# A nanobody against a LysR family protein from Fournierella

The starting design is a 125-residue nanobody that sits against helices of a regulatory helix-turn-helix LysR family protein from Fournierella. Every structure and binding outcome here comes from computation, not experiment.

Target, possibly one domain of the protein: MSLQSMEYVIAISEEKSLSRAAERLLISQAALSQHVKKLETELDARLFQRQHGHLVLTDAGRVYVNGARRVLDIYNRALYQIYHM

Starting design: EVQLLESGGGEVQPGGSLRLSCAASGFTFSKARMSWYRQAPGKQREWVSTISLGYSTFYAESVKGRFTISRDNAKNTLYLQMSSLRAEDTAVYYCAKAKGTSLIAIFLESEMDYWGQGTLVTVKP

This is the structural model for those sequences.
């Protein structure tokens, strides 16, 4: 699991679409999909599901996104402190 | 033409609260990562807070727990709710629009392409 994985999952959750998230992230949809499938295998959990044709978070997906936002917040605060030493 | 117009600055007593607004036009606001910065007299401009297009929020250590960034995409407006204000919060506050949407190193000014003119916040001694 990596910071890149956190950015990818957050982007998908915000766009509610693999194709729009891939466009935003400047990677192919295939690369994004492969990354998410690998992550879900490592977690032994699905992070996304379809409801009425839309991509939405599962319960595990909500836990992941909430944790990822916290991790990224802490990480950016640390980087900022280092940058302004 | 991209325009960012801050408002809501003014004088406030220590411990007081203010809400800053930034009215945005000339771009798709709902697709932009937005930030607040501030510049105290004689000091470098410093990052305060960032909000992603999907409402993920990030704060400088100095303001965490006291300031809240938010956005209203229907009104094309970015907000900063400031509370428990201190003398060191005295600064000109700037609204900024990011070039991209990355959530890493979000504080870098080089990642911002448009800035507002600023609004002055003064916390009285």
């Amino acid at each position: 699991m990596s910071l890149q994985s956190m950015e990818y999952v957050i982007a998908i959750s915000e766009e509610k679409s693999l194709s729009r998230a891939a466009e935003r992230l400047l990677i192919s949809q295939a690369a994004l999909s492969q990354h998410v499938k690998k992550l879900e295998t490592e977690l032994d959990a699905r992070l996304f599901q379809r409801q009425h044709g839309h991509l939405v978070l599962t319960d595990a997906g909500r836990v992941y996104v909430n944790g990822a936002r916290r991790v990224l917040d802490i990480y950016n605060r640390a980087l900022y402190q280092i940058y302004h030493m | 033409e991209v325009q960012l117009l801050e408002s809501g600055g003014g004088e406030v007593q220590p411990g007081g609260s203010l809400r800053l607004s930034c009215a945005a036009s000339g771009f798709t606001f709902s697709k932009a990562r937005m930030s607040w910065y501030r510049q105290a007299p004689g000091k470098q401009r410093e990052w305060v807070s960032t909000i992603s297009l999907g409402y993920s929020t990030f704060y400088a250590e100095s303001v965490k727990g006291r300031f809240t960034i938010s956005r209203d995409n229907a009104k094309n407006t970015l907000y900063l709710q400031m509370s428990s204000l201190r003398a060191e919060d005295t600064a000109v506050y700037y609204c900024a629009k990011a070039k991209g949407t990355s959530l890493i190193a979000i504080f870098l000014e080089s990642e911002m392409d448009y800035w507002g003119q600023g609004t002055l916040v003064t916390v009285k001694p």

Numbering is sequential along each chain, not by an antibody scheme. The binder's CDR1 and CDR2 loops face a charged patch that includes target Glu14, Glu15, Arg24 and Arg69. CDR3 hydrogen-bonds to target Glu7 and Asn76 and covers Leu79, Tyr80 and Tyr83, while the framework forms salt bridges with target Asp73 and Arg77.

Each round makes one swap in the working design, the best binder so far.

## 1. Lys31Arg

Can the Lys31Arg variant out-bind the starting design?

Prediction: Yes, it can, and it becomes the working design. In CDR1, both residues form a salt bridge with target Glu15, but only lysine shows a close approach to the positive target Arg20 in this comparison. Arginine may reach the acid with less repulsion.

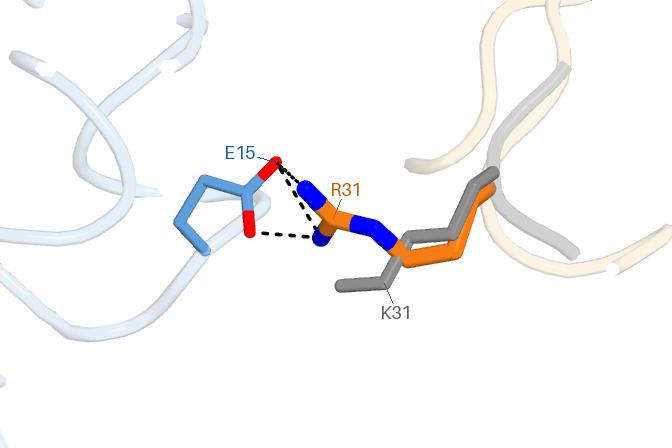
Lys31Arg beside target Glu15, with the old side chain gray, the new one orange and the target's residue blue. In every panel, a dashed line is a polar contact in that particular model; the discussion ignores those that don't recur across predictions.

## 2. Ser52Arg

Would the Ser52Arg variant outcompete the working design for the target?

Prediction: No, plausibly it would lose heavily. Ser52 in CDR2 hydrogen-bonds to target Glu14, whereas the variant cannot be placed reliably. Arginine's charge suits glutamate, so its bulk may be the problem.

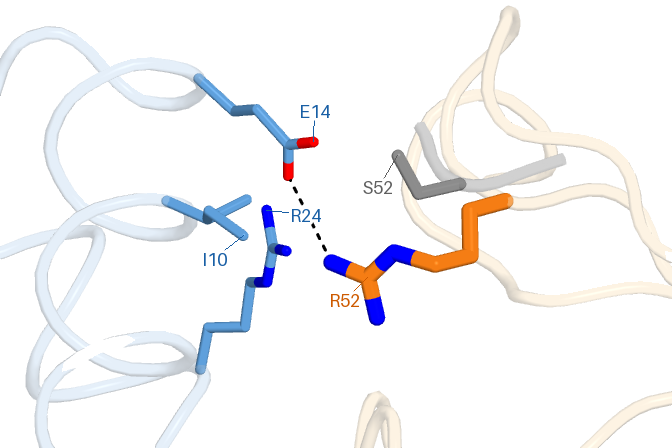
Ser52Arg with target Ile10, Glu14 and Arg24.

## 3. Ser52Leu

After Ser52Leu, how well does this binder bind?

Prediction: Probably about as well as before, so serine stays. Leucine gives up the hydrogen bond to target Glu14 and only grazes it and Ile10. Binder Trp47 and Ser56 also lose hydrogen bonds, while the backbone of binder Leu53 gains one to Glu14, perhaps compensating in part.

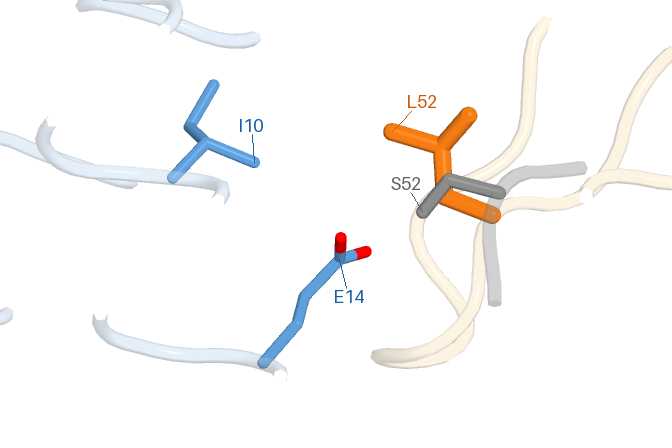
Ser52Leu with target Ile10 and Glu14.

## 4. Gly54Ala

Can the Gly54Ala variant out-bind the working design?

Prediction: No, it falls far short. The backbone of Gly54 in CDR2 hydrogen-bonds to target Glu14, and adding just a methyl group leaves no dependable model of the complex. The loop may need glycine's small size or unusual backbone freedom.

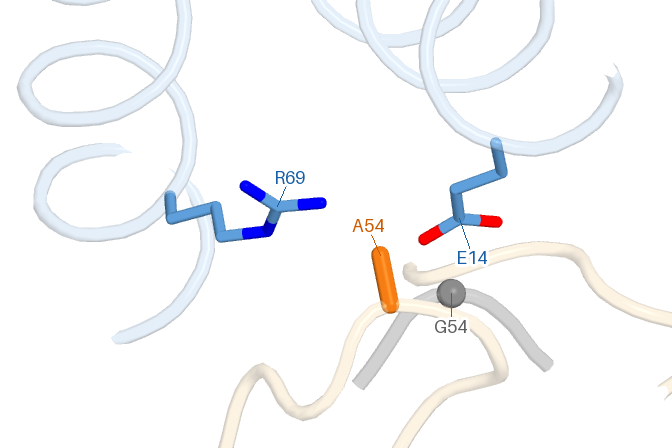
Gly54Ala with target Glu14 and Arg69.

## 5. Ser56Asn

Would the Ser56Asn variant outcompete the working design?

Prediction: Plausibly not; they look evenly matched, and serine stays. In CDR2, asparagine keeps the hydrogen bond to target Glu14 and still rests against target Arg69, but no longer bonds to it. Binder Phe58 gains contact with Arg69, while binder Tyr59 loses its backbone bond to target Asp73. These changes seem to cancel.

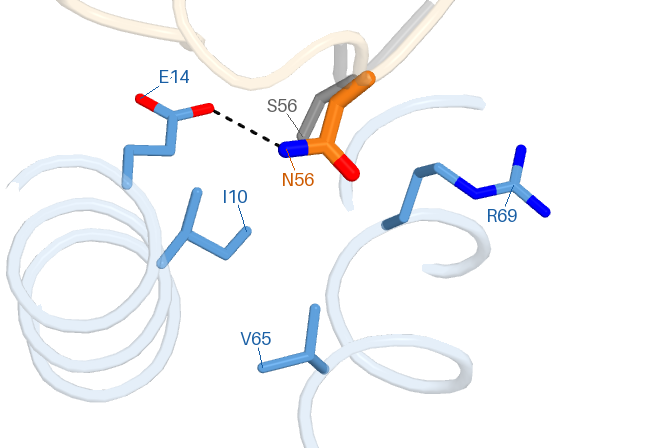
Ser56Asn with target Ile10, Glu14, Val65 and Arg69.

## 6. Leu53Tyr

After Leu53Tyr, how well does this binder bind?

Prediction: Probably less well than before. Leu53 in CDR2 only brushes target Glu14, Glu15 and Arg24 here, yet tyrosine leaves the binder's placement uncertain. Such light contacts do not explain the loss.

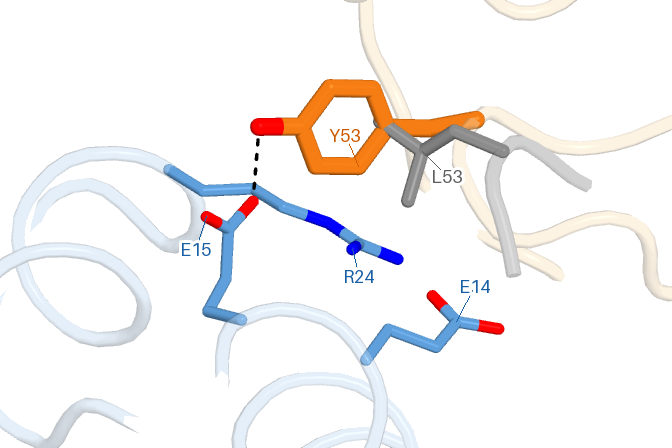
Leu53Tyr with target Glu14, Glu15 and Arg24.

## 7. Ile104Tyr

Can the Ile104Tyr variant out-bind the working design?

Prediction: No, it falls short. Ile104 in CDR3 nestles against target Leu3, Glu7 and Tyr75, and the variant finds no convincing fit. A compact, branched side chain may suit this spot better than a long aromatic one.

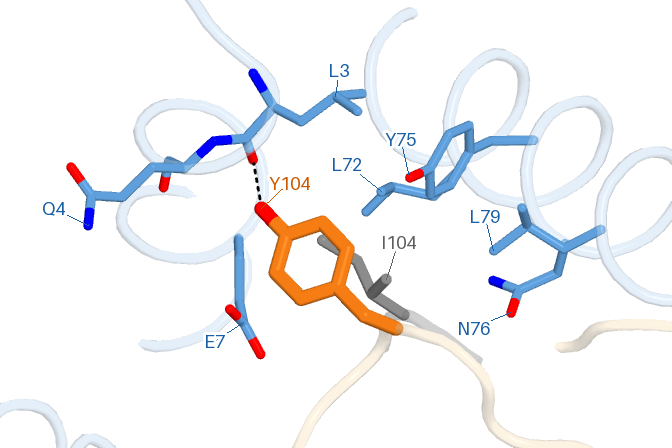
Ile104Tyr among target residues including Leu3, Glu7 and Tyr75.

## 8. Arg31Ser

Would the Arg31Ser variant outcompete the working design?

Prediction: No, plausibly it would lose. Arg31 pairs with target Glu15, and with serine the bound arrangement is unclear. A short, neutral side chain cannot form that salt bridge, which likely accounts for the drop.

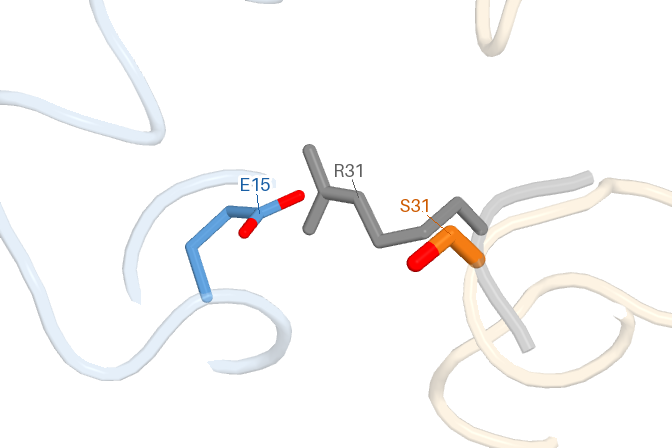
Arg31Ser with target Glu15.

## 9. Gly54Asp

After Gly54Asp, how well does this binder bind?

Prediction: Probably far less well than before. Glycine's backbone bonds to target Glu14, but aspartate yields no trustworthy complex. Repulsion between the acids could contribute, though neutral alanine also fares badly, which points to the loss of glycine itself.

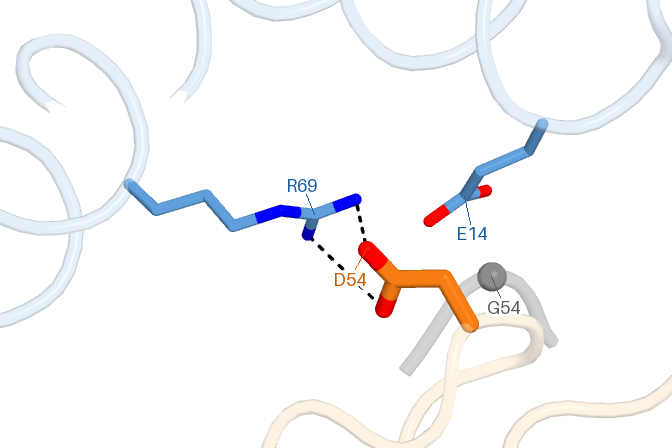
Gly54Asp with target Glu14 and Arg69.

## 10. Ala105Leu

Can the Ala105Leu variant out-bind the working design?

Prediction: Yes, by a wide margin, and the swap is carried forward. This CDR3 position keeps its backbone hydrogen bond to target Asn76, and leucine now reaches target Leu79 and Tyr83. Shielding that hydrophobic surface from water likely drives the gain. Elsewhere, binder Tyr59 gains a backbone bond to target Arg77, and binder Thr101 loses a hydrogen bond to target Arg24.

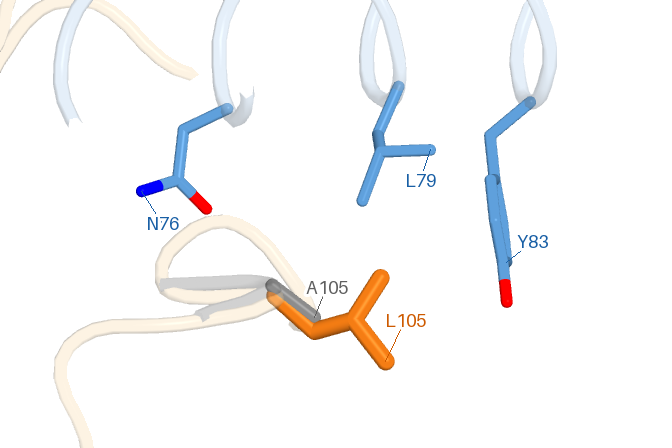
Ala105Leu with target Asn76, Leu79 and Tyr83.

## 11. Phe58Arg

Would the Phe58Arg variant outcompete the working design?

Prediction: No, plausibly it would lose badly. Phe58 in CDR2 lies against target Leu72 and Asp73. Arginine adds a salt bridge to Asp73 and a bond to the backbone of target Arg69, but lets go of Leu72, and binder Trp47, Ser56 and Tyr59 lose hydrogen bonds. The new polar contacts apparently cannot replace the ring's fit.

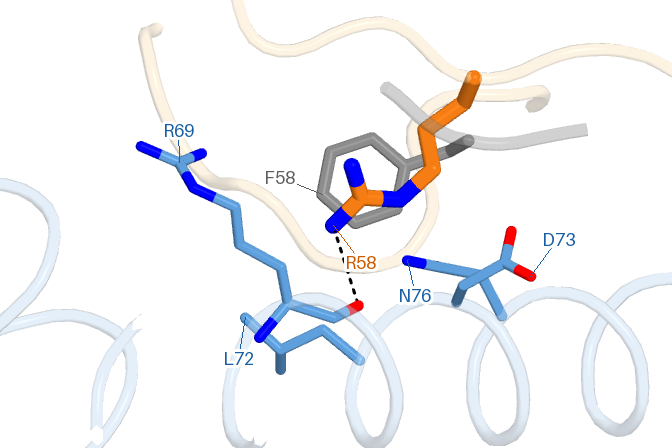
Phe58Arg with target Arg69, Leu72, Asp73 and Asn76.

## 12. Gly54His

After Gly54His, how well does this binder bind?

Prediction: Probably much less well than before. Glycine now only skims target Glu14 and Arg69. Histidine presses on Glu14 and hydrogen-bonds to target Arg24, but binder Trp47, Ser52 and Tyr59 lose hydrogen bonds. Making room for a side chain may shift the binder.

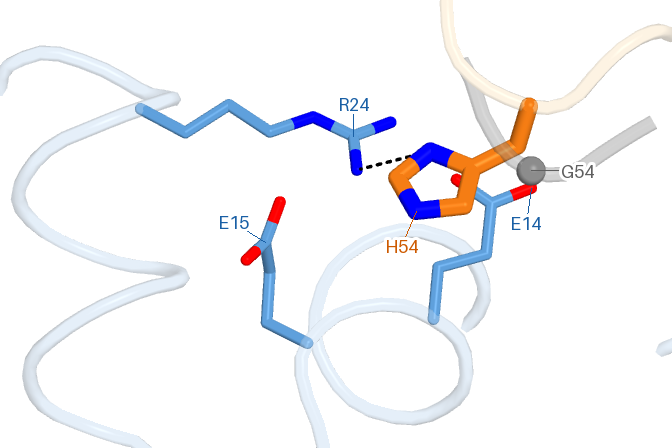
Gly54His with target Glu14, Glu15 and Arg24.

## 13. Arg31Leu

Can the Arg31Leu variant out-bind the working design?

Prediction: No, it falls far short. Leucine cannot reproduce arginine's salt bridge to target Glu15, and the variant has no reliable docked position. As with serine, the missing positive charge is a likely cause.

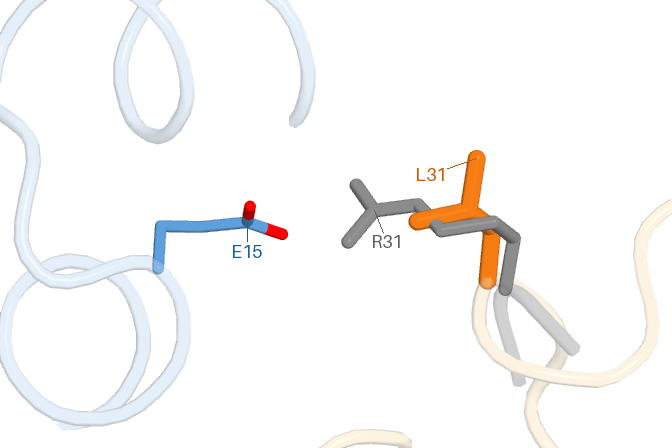
Arg31Leu with target Glu15.

## 14. Ser56Thr

Would the Ser56Thr variant outcompete the working design?

Prediction: Yes, plausibly it would, and the swap is kept. Threonine retains the hydrogen bond to target Glu14 and adds one through its backbone, giving up serine's contacts with target Arg69. Binder Tyr55 now rests on Glu14 and bonds to both it and target Ser13. The branched side chain may settle CDR2 against this helix, outweighing backbone bonds lost by binder Trp47 and Tyr59.

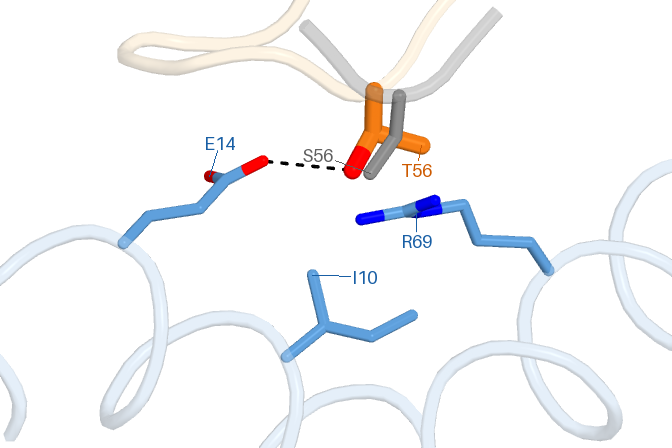
Ser56Thr with target Ile10, Glu14 and Arg69.

## 15. Phe107Ile

After Phe107Ile, how well does this binder bind?

Prediction: Probably far less well than before. Phe107 in CDR3 spans target Leu79, Tyr80 and Tyr83, while isoleucine reaches only the tyrosines. Both are hydrophobic, so the ring's breadth seems to matter.

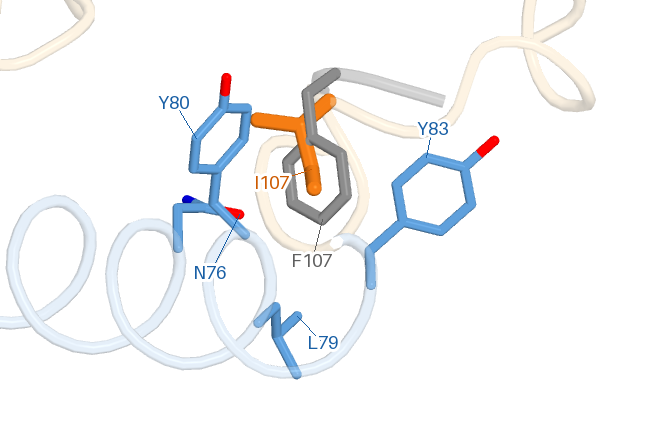
Phe107Ile with target Asn76, Leu79, Tyr80 and Tyr83.

## 16. Tyr55Ala

Can the Tyr55Ala variant out-bind the working design?

Prediction: No, it ties, so tyrosine stays. Alanine loses the hydrogen bond to target Ser13 and the packing against target Glu14 and Arg69, but keeps the backbone bond to Glu14. New bonds from binder Thr56 to Arg69 and binder Tyr59 to target Arg77 may make up the difference.

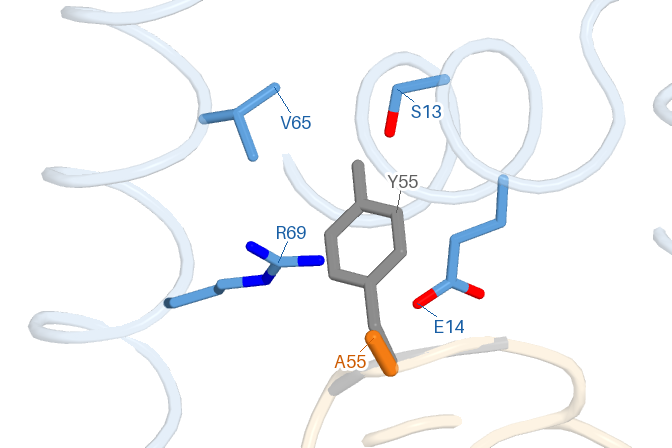
Tyr55Ala with target Ser13, Glu14, Val65 and Arg69.

## 17. Leu53Tyr

Would Leu53Tyr, now alongside binder Thr56 and Leu105, outcompete the working design?

Prediction: No, plausibly it would lose by a long way. Tyrosine leans on target Arg24 as leucine does, and binder Thr56 gains a bond to target Arg69. However, binder Arg31 switches its salt bridge from target Glu15 to Glu23, suggesting that the larger ring disturbs a useful pairing nearby.

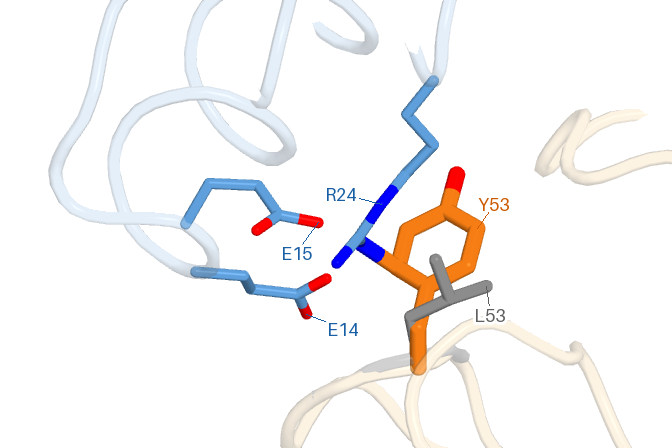
Leu53Tyr with target Glu14, Glu15 and Arg24.

## The final design

The best design in the series carries Lys31Arg, Ser56Thr and Ala105Leu. Its interface is modelled with confidence, and it is predicted to bind far better than the start.

Final sequence: EVQLLESGGGEVQPGGSLRLSCAASGFTFSRARMSWYRQAPGKQREWVSTISLGYTTFYAESVKGRFTISRDNAKNTLYLQMSSLRAEDTAVYYCAKAKGTSLILIFLESEMDYWGQGTLVTVKP

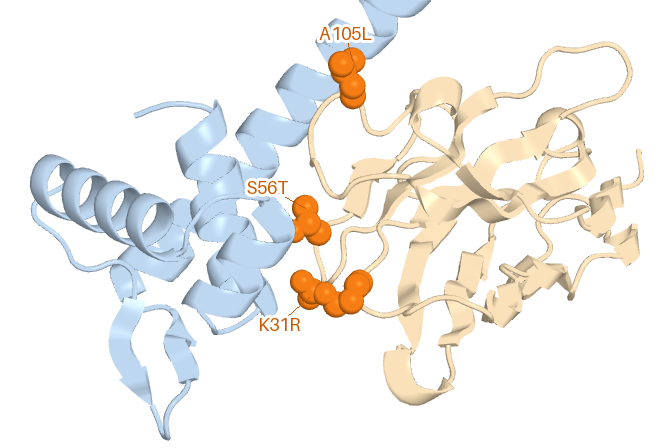
The whole final complex, with the target pale blue, the binder pale orange and the side chains that differ from the start as orange spheres.

## What this target wants

At target Leu79, Tyr80 and Tyr83, the predictions favor broad hydrophobic cover from binder Leu105 and Phe107, beside CDR3 backbone bonds to target Asn76. They also prefer isoleucine over tyrosine at binder position 104, and phenylalanine over arginine at 58, against target Leu72.

At the charged patch, they favor binder Arg31 paired with target Glu15, and the small hydroxyl side chains of binder Ser52 and Thr56 bonded to target Glu14. There is some latitude, since Ser52Leu, Ser56Asn and Tyr55Ala each tie in their rounds.

The predictions argue against removing the charge at binder position 31, replacing Gly54, or placing arginine at 52 or tyrosine at 53. They favor added contacts that fit the surrounding interface, as a new hydrogen bond or salt bridge can come with greater losses elsewhere.